# Side-chain replacements in a nanobody against ADP-ribosylation factor-like protein 3

The target was ADP-ribosylation factor-like protein 3 from Araneoidea.

Target sequence: MSVLLNAAENKWKACMIVGGCAVVGISAYTFYSYYQNKRRMIDEGFEDISIIDDSVKKILVLGLSGAGKSTFLCQLSLSENNSMLPDNSGGLNVVSVHCKKGRVLNFSEMGGSENIRMYWYNFVQDTDLLIYIVDSTDEHRLAESVKELRILTACDKLKKTPIIILANKQDLQNAASPESIAAAFGIPELSRQNKIAVFPLEMPPDSDGVSQSVLKVKKIAIDLCLGK

Starting nanobody, numbered sequentially along the chain: EVQLQASGGGLVQAGGSLRLSCAASRSLFRSAWFGWYRQAPGKQRELVASIIGDDAKNYPDSVKGRFAISRDNAENTVYLQMNSLKPEDTAVYYCNTFTSSGRDFWGQGTQVTVSS

Structure prediction before any mutation:
Amino acid sequence: MSVLLNAAENKWKACMIVGGCAVVGISAYTFYSYYQNKRRMIDEGFEDISIIDDSVKKILVLGLSGAGKSTFLCQLSLSENNSMLPDNSGGLNVVSVHCKKGRVLNFSEMGGSENIRMYWYNFVQDTDLLIYIVDSTDEHRLAESVKELRILTACDKLKKTPIIILANKQDLQNAASPESIAAAFGIPELSRQNKIAVFPLEMPPDSDGVSQSVLKVKKIAIDLCLGK
Amino acid sequence: EVQLQASGGGLVQAGGSLRLSCAASRSLFRSAWFGWYRQAPGKQRELVASIIGDDAKNYPDSVKGRFAISRDNAENTVYLQMNSLKPEDTAVYYCNTFTSSGRDFWGQGTQVTVSS
């Protein structure tokens, strides 16, 4: 067996282990969020106490199969200072990011296979941020990826929701540029309805730790959902 | 109080530059999203620059490399630097913010006219 096959297998096994422990992580994050809320209330200068009580934000992570949704959640979970346990069953995977004032961002992934995409519409209700991940190397399915996002944005449930398109796999030489991805999605037209932006993402399998691009997206999500 | 105030428009010759300013109230400047839009007569309003946080910037191809958005946290102001202006950039320019509570705020428009 090549050394490359062994390295990929090890990283996949690590992601599967993290996914299998999601239930424990969700429970721990719920308790930690409550404790942090009590400790950090004073630090931020509040105008409205109800903001603290309603400070769980829903971030939906969508994209076609193979776009990199699970890898993104896995790296996001590694960036947190707790045991992270995304569900790896192909249903809803959730990773919680804990912020100041006990505020929490819940990143929820849904599967991107054709059979599961029909249910995306049912889960966009009350979404505070939509993250849409695109495989920048998958020219054959780019039109399909565009079509699926267009179906979602036609939905009244997303009319006011900001959208971040992540042009993934930018570490690969054949990846379409973020600009080419933006052009394919027709960003000028979508921008009339939604606050929308395109950012690069890369998560090379042989890198140590969490990609800087994932950390940037985490910061963008915090800023958009919670303000500066 | 005035929450968003755009300024800096004017008449300029093709190839010239302008810098638009959008001053925001301190509370509104805490918003992460700021965008510049333009609307030419008979056309739909279009986004020409956006910034999320301090440095996550996006531009459509029509202005990329010519326009630059920035924010100055000390002055509570967002800027649009417009270089290499073309007659087709003639429009009313609007600044916009979107708060985490979901409220959308628009500045007054400022006219930019680029003569050939």

All structures and effects on binding described here were computed, and none was measured.

## G53A and F98L

The first mutant combined G53A in the binder's CDR2 with F98L in CDR3. G53 had only grazed target D223, while F98 lay against target P162 and K195. The predicted verdict on binding was an improvement.

A53 packed against target D223 and K228, and L98 kept the phenylalanine's partners, although binder N58 lost its hydrogen bond to the backbone of target V198. The added methyl group may have filled a small gap, but this mutant could not separate the two replacements. It became the parent sequence.

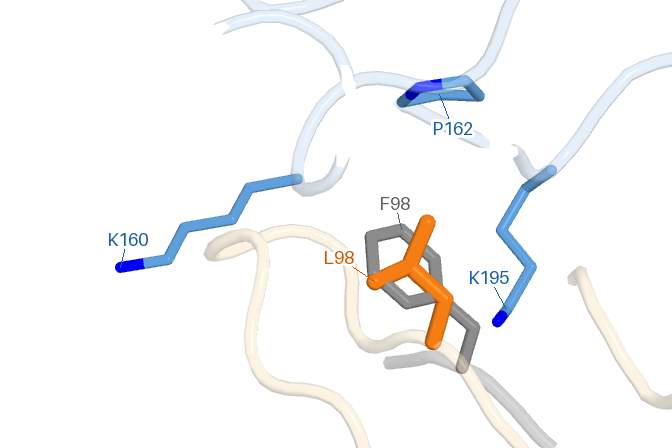
F98L beside target K160, P162 and K195, with the old side chain gray, the new one orange and target residues blue. Only one of the repeated predictions is pictured each time, with dashes for its possible hydrogen bonds; the discussion ignores those that don't recur across predictions.

## I52Y

Binder I52, in CDR2, rested on a hydrophobic patch formed by target F199, I220 and L224. According to the structural model, I52Y greatly decreased binding.

The mutant could not be placed on the target with confidence. Tyrosine's broad ring and polar hydroxyl probably fitted poorly where a compact aliphatic group had sat. The parent sequence was kept.

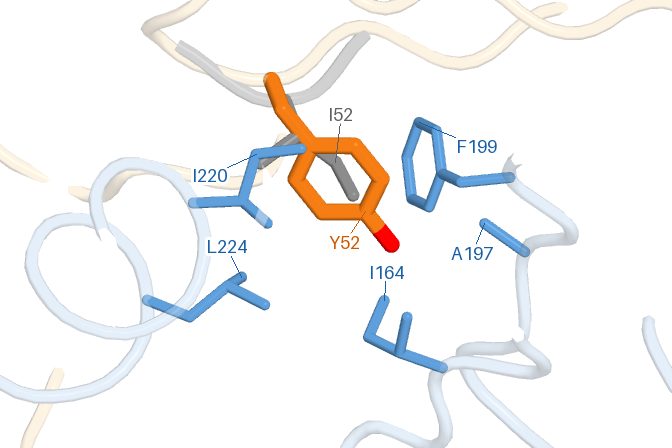
I52Y overlaid on the parent pose, near target F199, I220 and L224.

## L98F and S100H

Both replacements lay in CDR3. Binder L98 touched target P162 and K195, while S100 packed against target C225 and L226 and hydrogen-bonded through its backbone to target K57. For predicted binding, the pair was detrimental.

F98 additionally reached target K160, and H100 reached target G227, but the bond to K57 disappeared. Either ring might have disturbed the seating of the loop despite touching more of the target. Neither was retained.

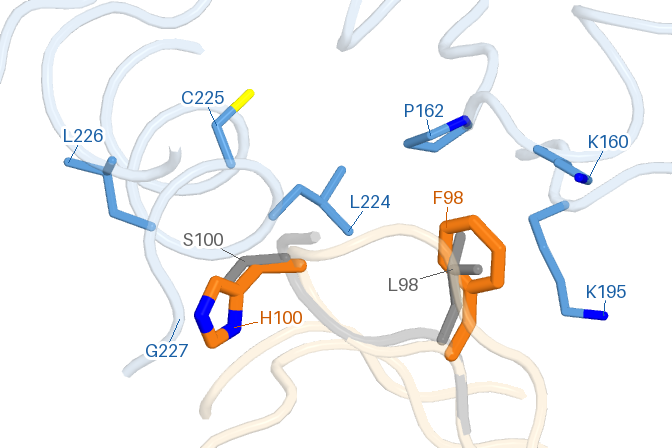
S100H and L98F among target K160, P162, K195, C225, L226 and G227.

## S100Y

Here binder S100, with its contacts to target K57, C225 and L226, was replaced alone. In the prediction, S100Y appeared to impair binding severely.

No reliable pose emerged. The serine sat against the end of a target helix, where there was probably too little room for tyrosine. Serine stayed.

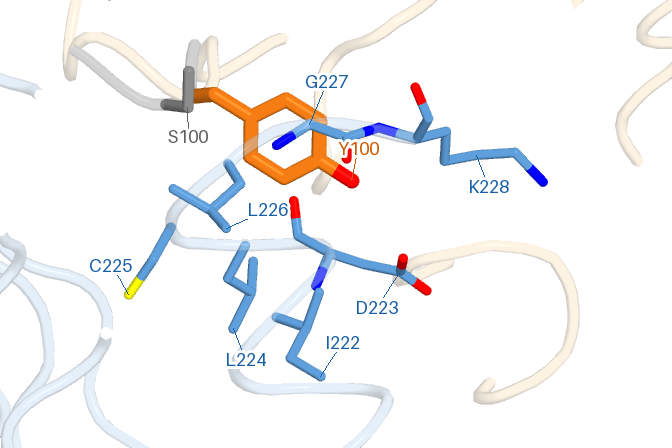
S100Y overlaid on the parent pose, beside target L224, C225, L226 and G227.

## G102R

Binder G102, in CDR3, made only glancing contact with target K160. Following G102R, predicted affinity increased relative to the parent sequence.

R102 extended along target D126, T127, D128 and K160 and formed a salt bridge with D128. A long, positively charged side chain plausibly suited this aspartate-bearing loop, which glycine could not reach. G102R joined the parent sequence.

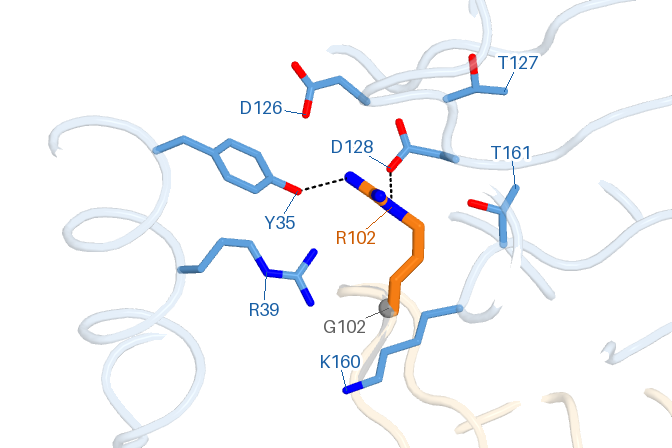
G102R near target D126, T127, D128 and K160, with the earlier binder overlaid on the new pose.

## S100A, S101N and R102I

This mutant altered three consecutive CDR3 residues. Binder S100 contacted target K57, C225 and L226, S101 had no consistent partner, and R102 lay along target D126 to D128 and K160. The computed verdict was that binding worsened greatly.

The model found no dependable arrangement of the complex. Loss of the arginine's charge and reach was a plausible cause, although the other replacements could have contributed. All three were discarded.

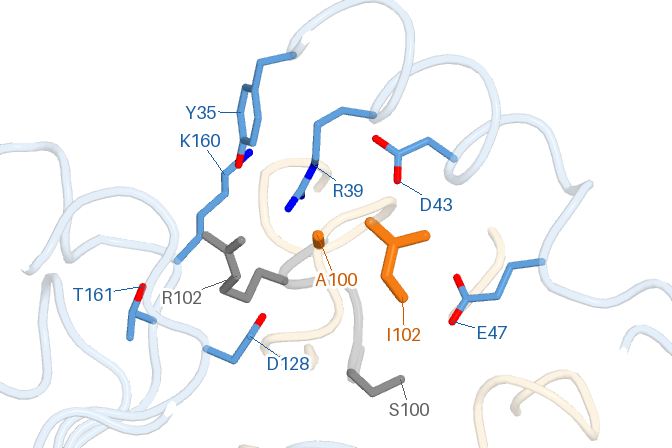
R102I and S100A overlaid on the parent pose, with target D43, E47, D128 and K160.

## L98W and R102G

In the parent sequence, binder L98 now packed against target K160, P162 and K195, and R102 formed its salt bridge with target D128. According to the structural model, L98W with R102G sharply decreased binding.

W98 kept the leucine's partners, but G102 merely brushed target K160. Binder N58 gained contact with target A197, while binder R71 left target K228 and binder S100 lost its bond to target K57. Undoing G102R probably explained part of the decline, and the bulky tryptophan may have added to it. The parent sequence stood.

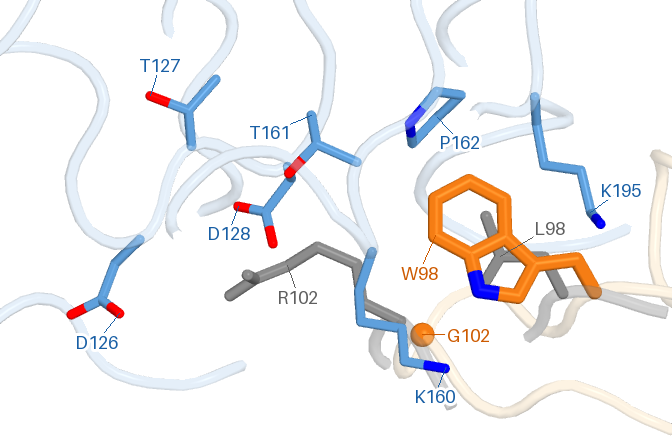
L98W and R102G with target D126, T127, D128, K160, P162 and K195.

## L98F

This time binder L98, lying against target K160, P162 and K195, was the only residue replaced. For binding, L98F was predicted to be detrimental.

F98 touched target P162 and K195 but not K160. New hydrogen bonds linked binder Y37 to target K195 and binder R102 to the backbone of target T127. However, R102 stopped packing on target D126 and T127, and binder W33 lost target I196.

Leucine thus seemed to fit among its neighbors better than a rigid ring did, suggesting that F98L had contributed to the first mutant's gain. Leucine was kept.

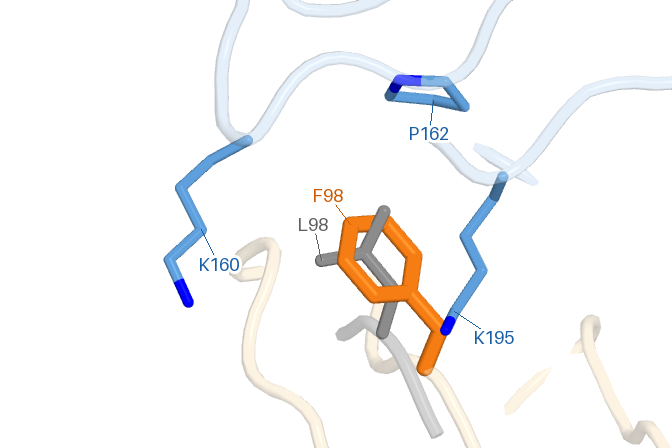
L98F next to target K160, P162 and K195.

## S27R

Binder S27, in CDR1, had no stable contact with the target. In the model, S27R appeared to have essentially no effect on binding.

R27 only skimmed target G45 and formed no salt bridge with the acidic residues nearby. A positive charge apparently offered little this far out on the rim, and it was not adopted.

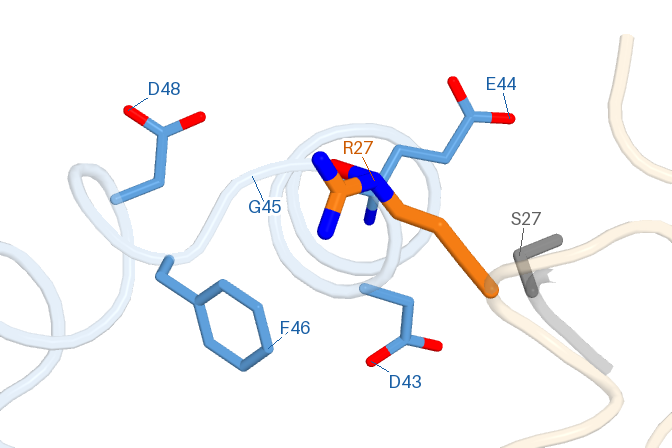
S27R near target D43, E44, G45 and D48.

## S100A

This replacement removed the hydroxyl of binder S100, the residue bonded to target K57 and packed against target C225 and L226. Predicted affinity following S100A was maintained at about the parent level.

A100 preserved all these contacts, since the hydrogen bond came from the binder's backbone. Small size therefore seemed to matter more than the hydroxyl, and S100A was unlikely to explain the earlier triple mutant's decline by itself. The parent sequence kept serine.

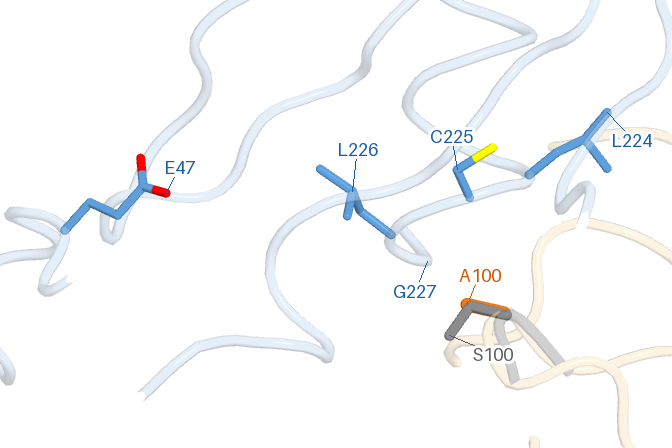
S100A beside target L224, C225, L226 and G227.

## D104N

Binder D104, in CDR3, formed a salt bridge with target K195. With D104N, the modelled verdict was that binding worsened.

N104 still hydrogen-bonded to K195, but binder R102 no longer packed against target D126 and T127. Because asparagine is nearly the same size and shape as aspartate, the comparison pointed to the negative charge as the useful feature. Aspartate remained.

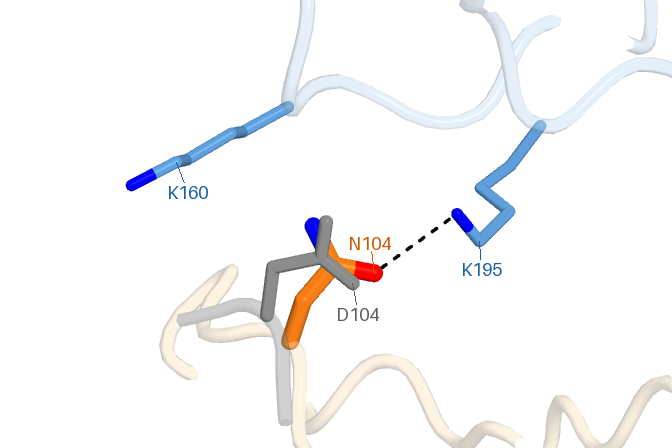
D104N with target K160 and K195.

## L98F, S100T and R102I

These CDR3 replacements affected binder L98 (against target K160, P162 and K195), S100 (against target K57, C225 and L226) and R102 (along target D126 to D128 and K160). According to the structural model, the combination greatly decreased binding.

The binder shifted on the target. F98 lost target K160, and I102 left the acidic loop for target K228. T100 hydrogen-bonded to target K57 and to the backbones of target L224 and C225. CDR2 gained contacts, including a salt bridge from binder D55 to target K216, while binder R30 lost its backbone bond to target K228.

The new contacts apparently did not compensate for those given up. L98F had been unfavorable alone, but each replacement's share here was unknown, and none was carried forward.

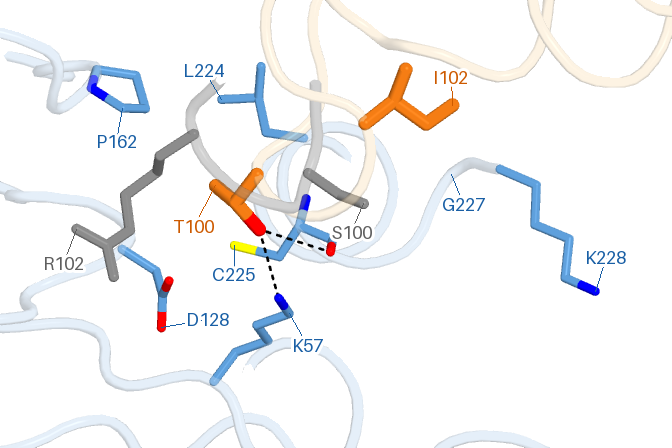
S100T and R102I among target K57, D128, L224, C225 and K228.

## D54E, A56L and N58Q

In CDR2, binder D54 formed a salt bridge with target K228, A56 touched target F199, and N58 lightly brushed target A197 and V198. For predicted binding, lengthening all three side chains was beneficial.

E54 preserved the salt bridge, and L56 stayed against F199. Q58 packed on A197 and hydrogen-bonded to the backbone of target I196. Binder W33 gained target P162 and I164, and binder A32 gained target K228, although binder I52 lost F199.

Glutamine's reach and leucine's larger nonpolar surface may both have suited this target strand, but no replacement was tested separately. All three entered the parent sequence.

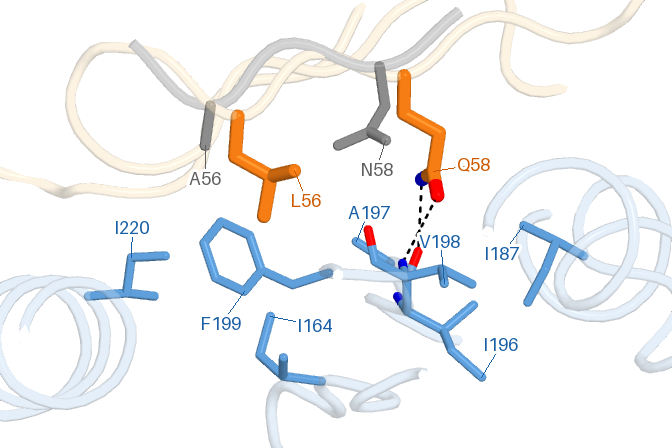
N58Q and A56L along target I196, A197, V198 and F199.

## S101L

Binder S101, in CDR3, made only marginal contact with target D43. Computationally, S101L appeared to leave binding about the same.

L101 packed against target E47. A nonpolar side chain presumably had little to gain in these acidic surroundings, and serine was retained.

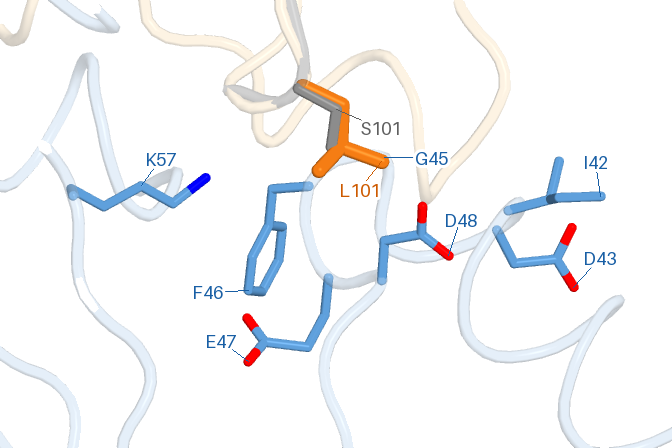
S101L near target D43 and E47.

## T99Y

Binder T99, also in CDR3, had no persistent partner on the target. Following T99Y, predicted affinity fell far below that of the parent sequence.

Y99 found no steady partner either, yet the pose moved. Binder S100 gained hydrogen bonds to target K57 and the backbone of target C225, and binder S101 met target D128. Meanwhile, binder A32 lost target K228, and binder W33 lost target P162 and I164.

The effect seemed indirect, perhaps because the large ring reshaped the loop. Threonine was kept.

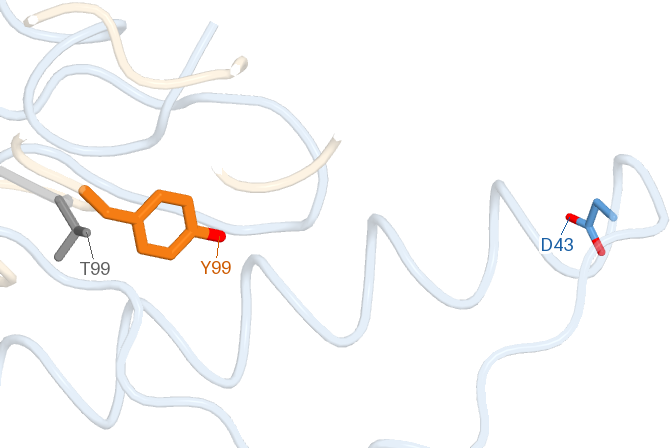
T99Y shown with target D43.

## R102K

Binder R102 packed along target D126, T127, D128 and K160, with a salt bridge to D128. For R102K, the predicted verdict was that binding held roughly steady.

K102 lacked that salt bridge, but it packed on K160 and hydrogen-bonded to the backbone of target T127. Length and positive charge therefore seemed more important than the particular pairing with D128. Arginine stayed in the parent sequence.

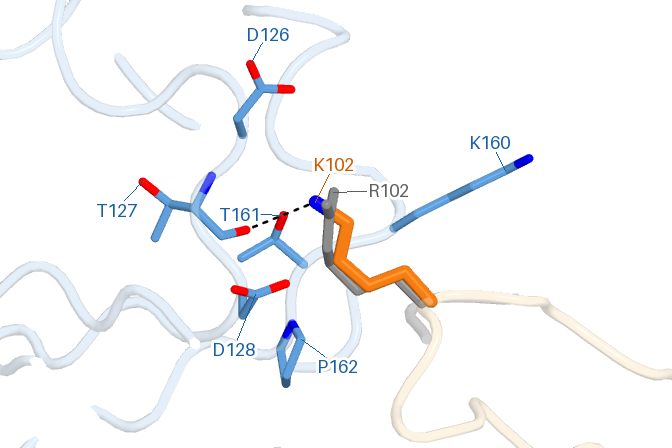
R102K beside target D126, T127, D128 and K160.

## The resulting design

The best design carried G53A, D54E, A56L, N58Q, F98L and G102R. It was predicted to bind far better than the starting nanobody, and its interface was modelled with confidence.

Final sequence: EVQLQASGGGLVQAGGSLRLSCAASRSLFRSAWFGWYRQAPGKQRELVASIIAEDLKQYPDSVKGRFAISRDNAENTVYLQMNSLKPEDTAVYYCNTLTSSRRDFWGQGTQVTVSS

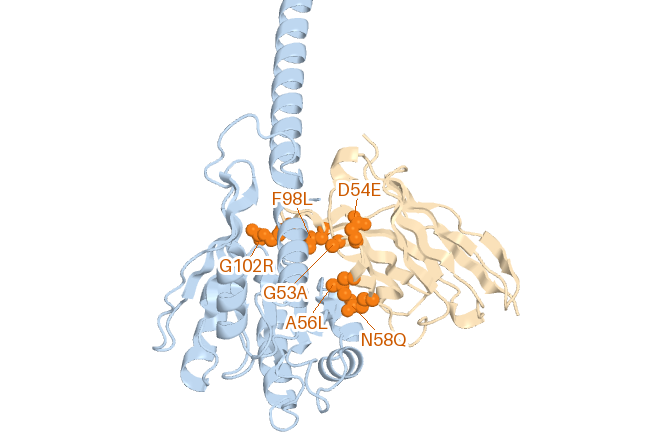
The whole final complex, with the target pale blue, the binder pale orange and side chains that differ from the start as orange spheres.

## What the predictions favored

In CDR3, the predictions favored leucine at binder position 98, against target K160, P162 and K195, and a small serine or alanine at 100, beside target C225 and L226. They preferred a long, positive side chain at 102, by the target loop from D126 to D128, and a negative charge at 104, opposite target K195.

In CDR2, they favored isoleucine over tyrosine at binder position 52, against target L224. A53 by target D223, E54 by target K228, L56 on target F199 and Q58 by target I196 and A197 were supported only in combinations. Binder W33 made broad contact with the target, and R30, A32, Q44, L47 and R71 also touched it, but none of these was varied.

Replacements at binder positions 27 and 101 offered little. The predictions argued against neutralizing D104, against losing the long basic residue at 102, and against the aromatic rings tried at 52, 98, 99 and 100, even where the original residue made no steady contact with the target.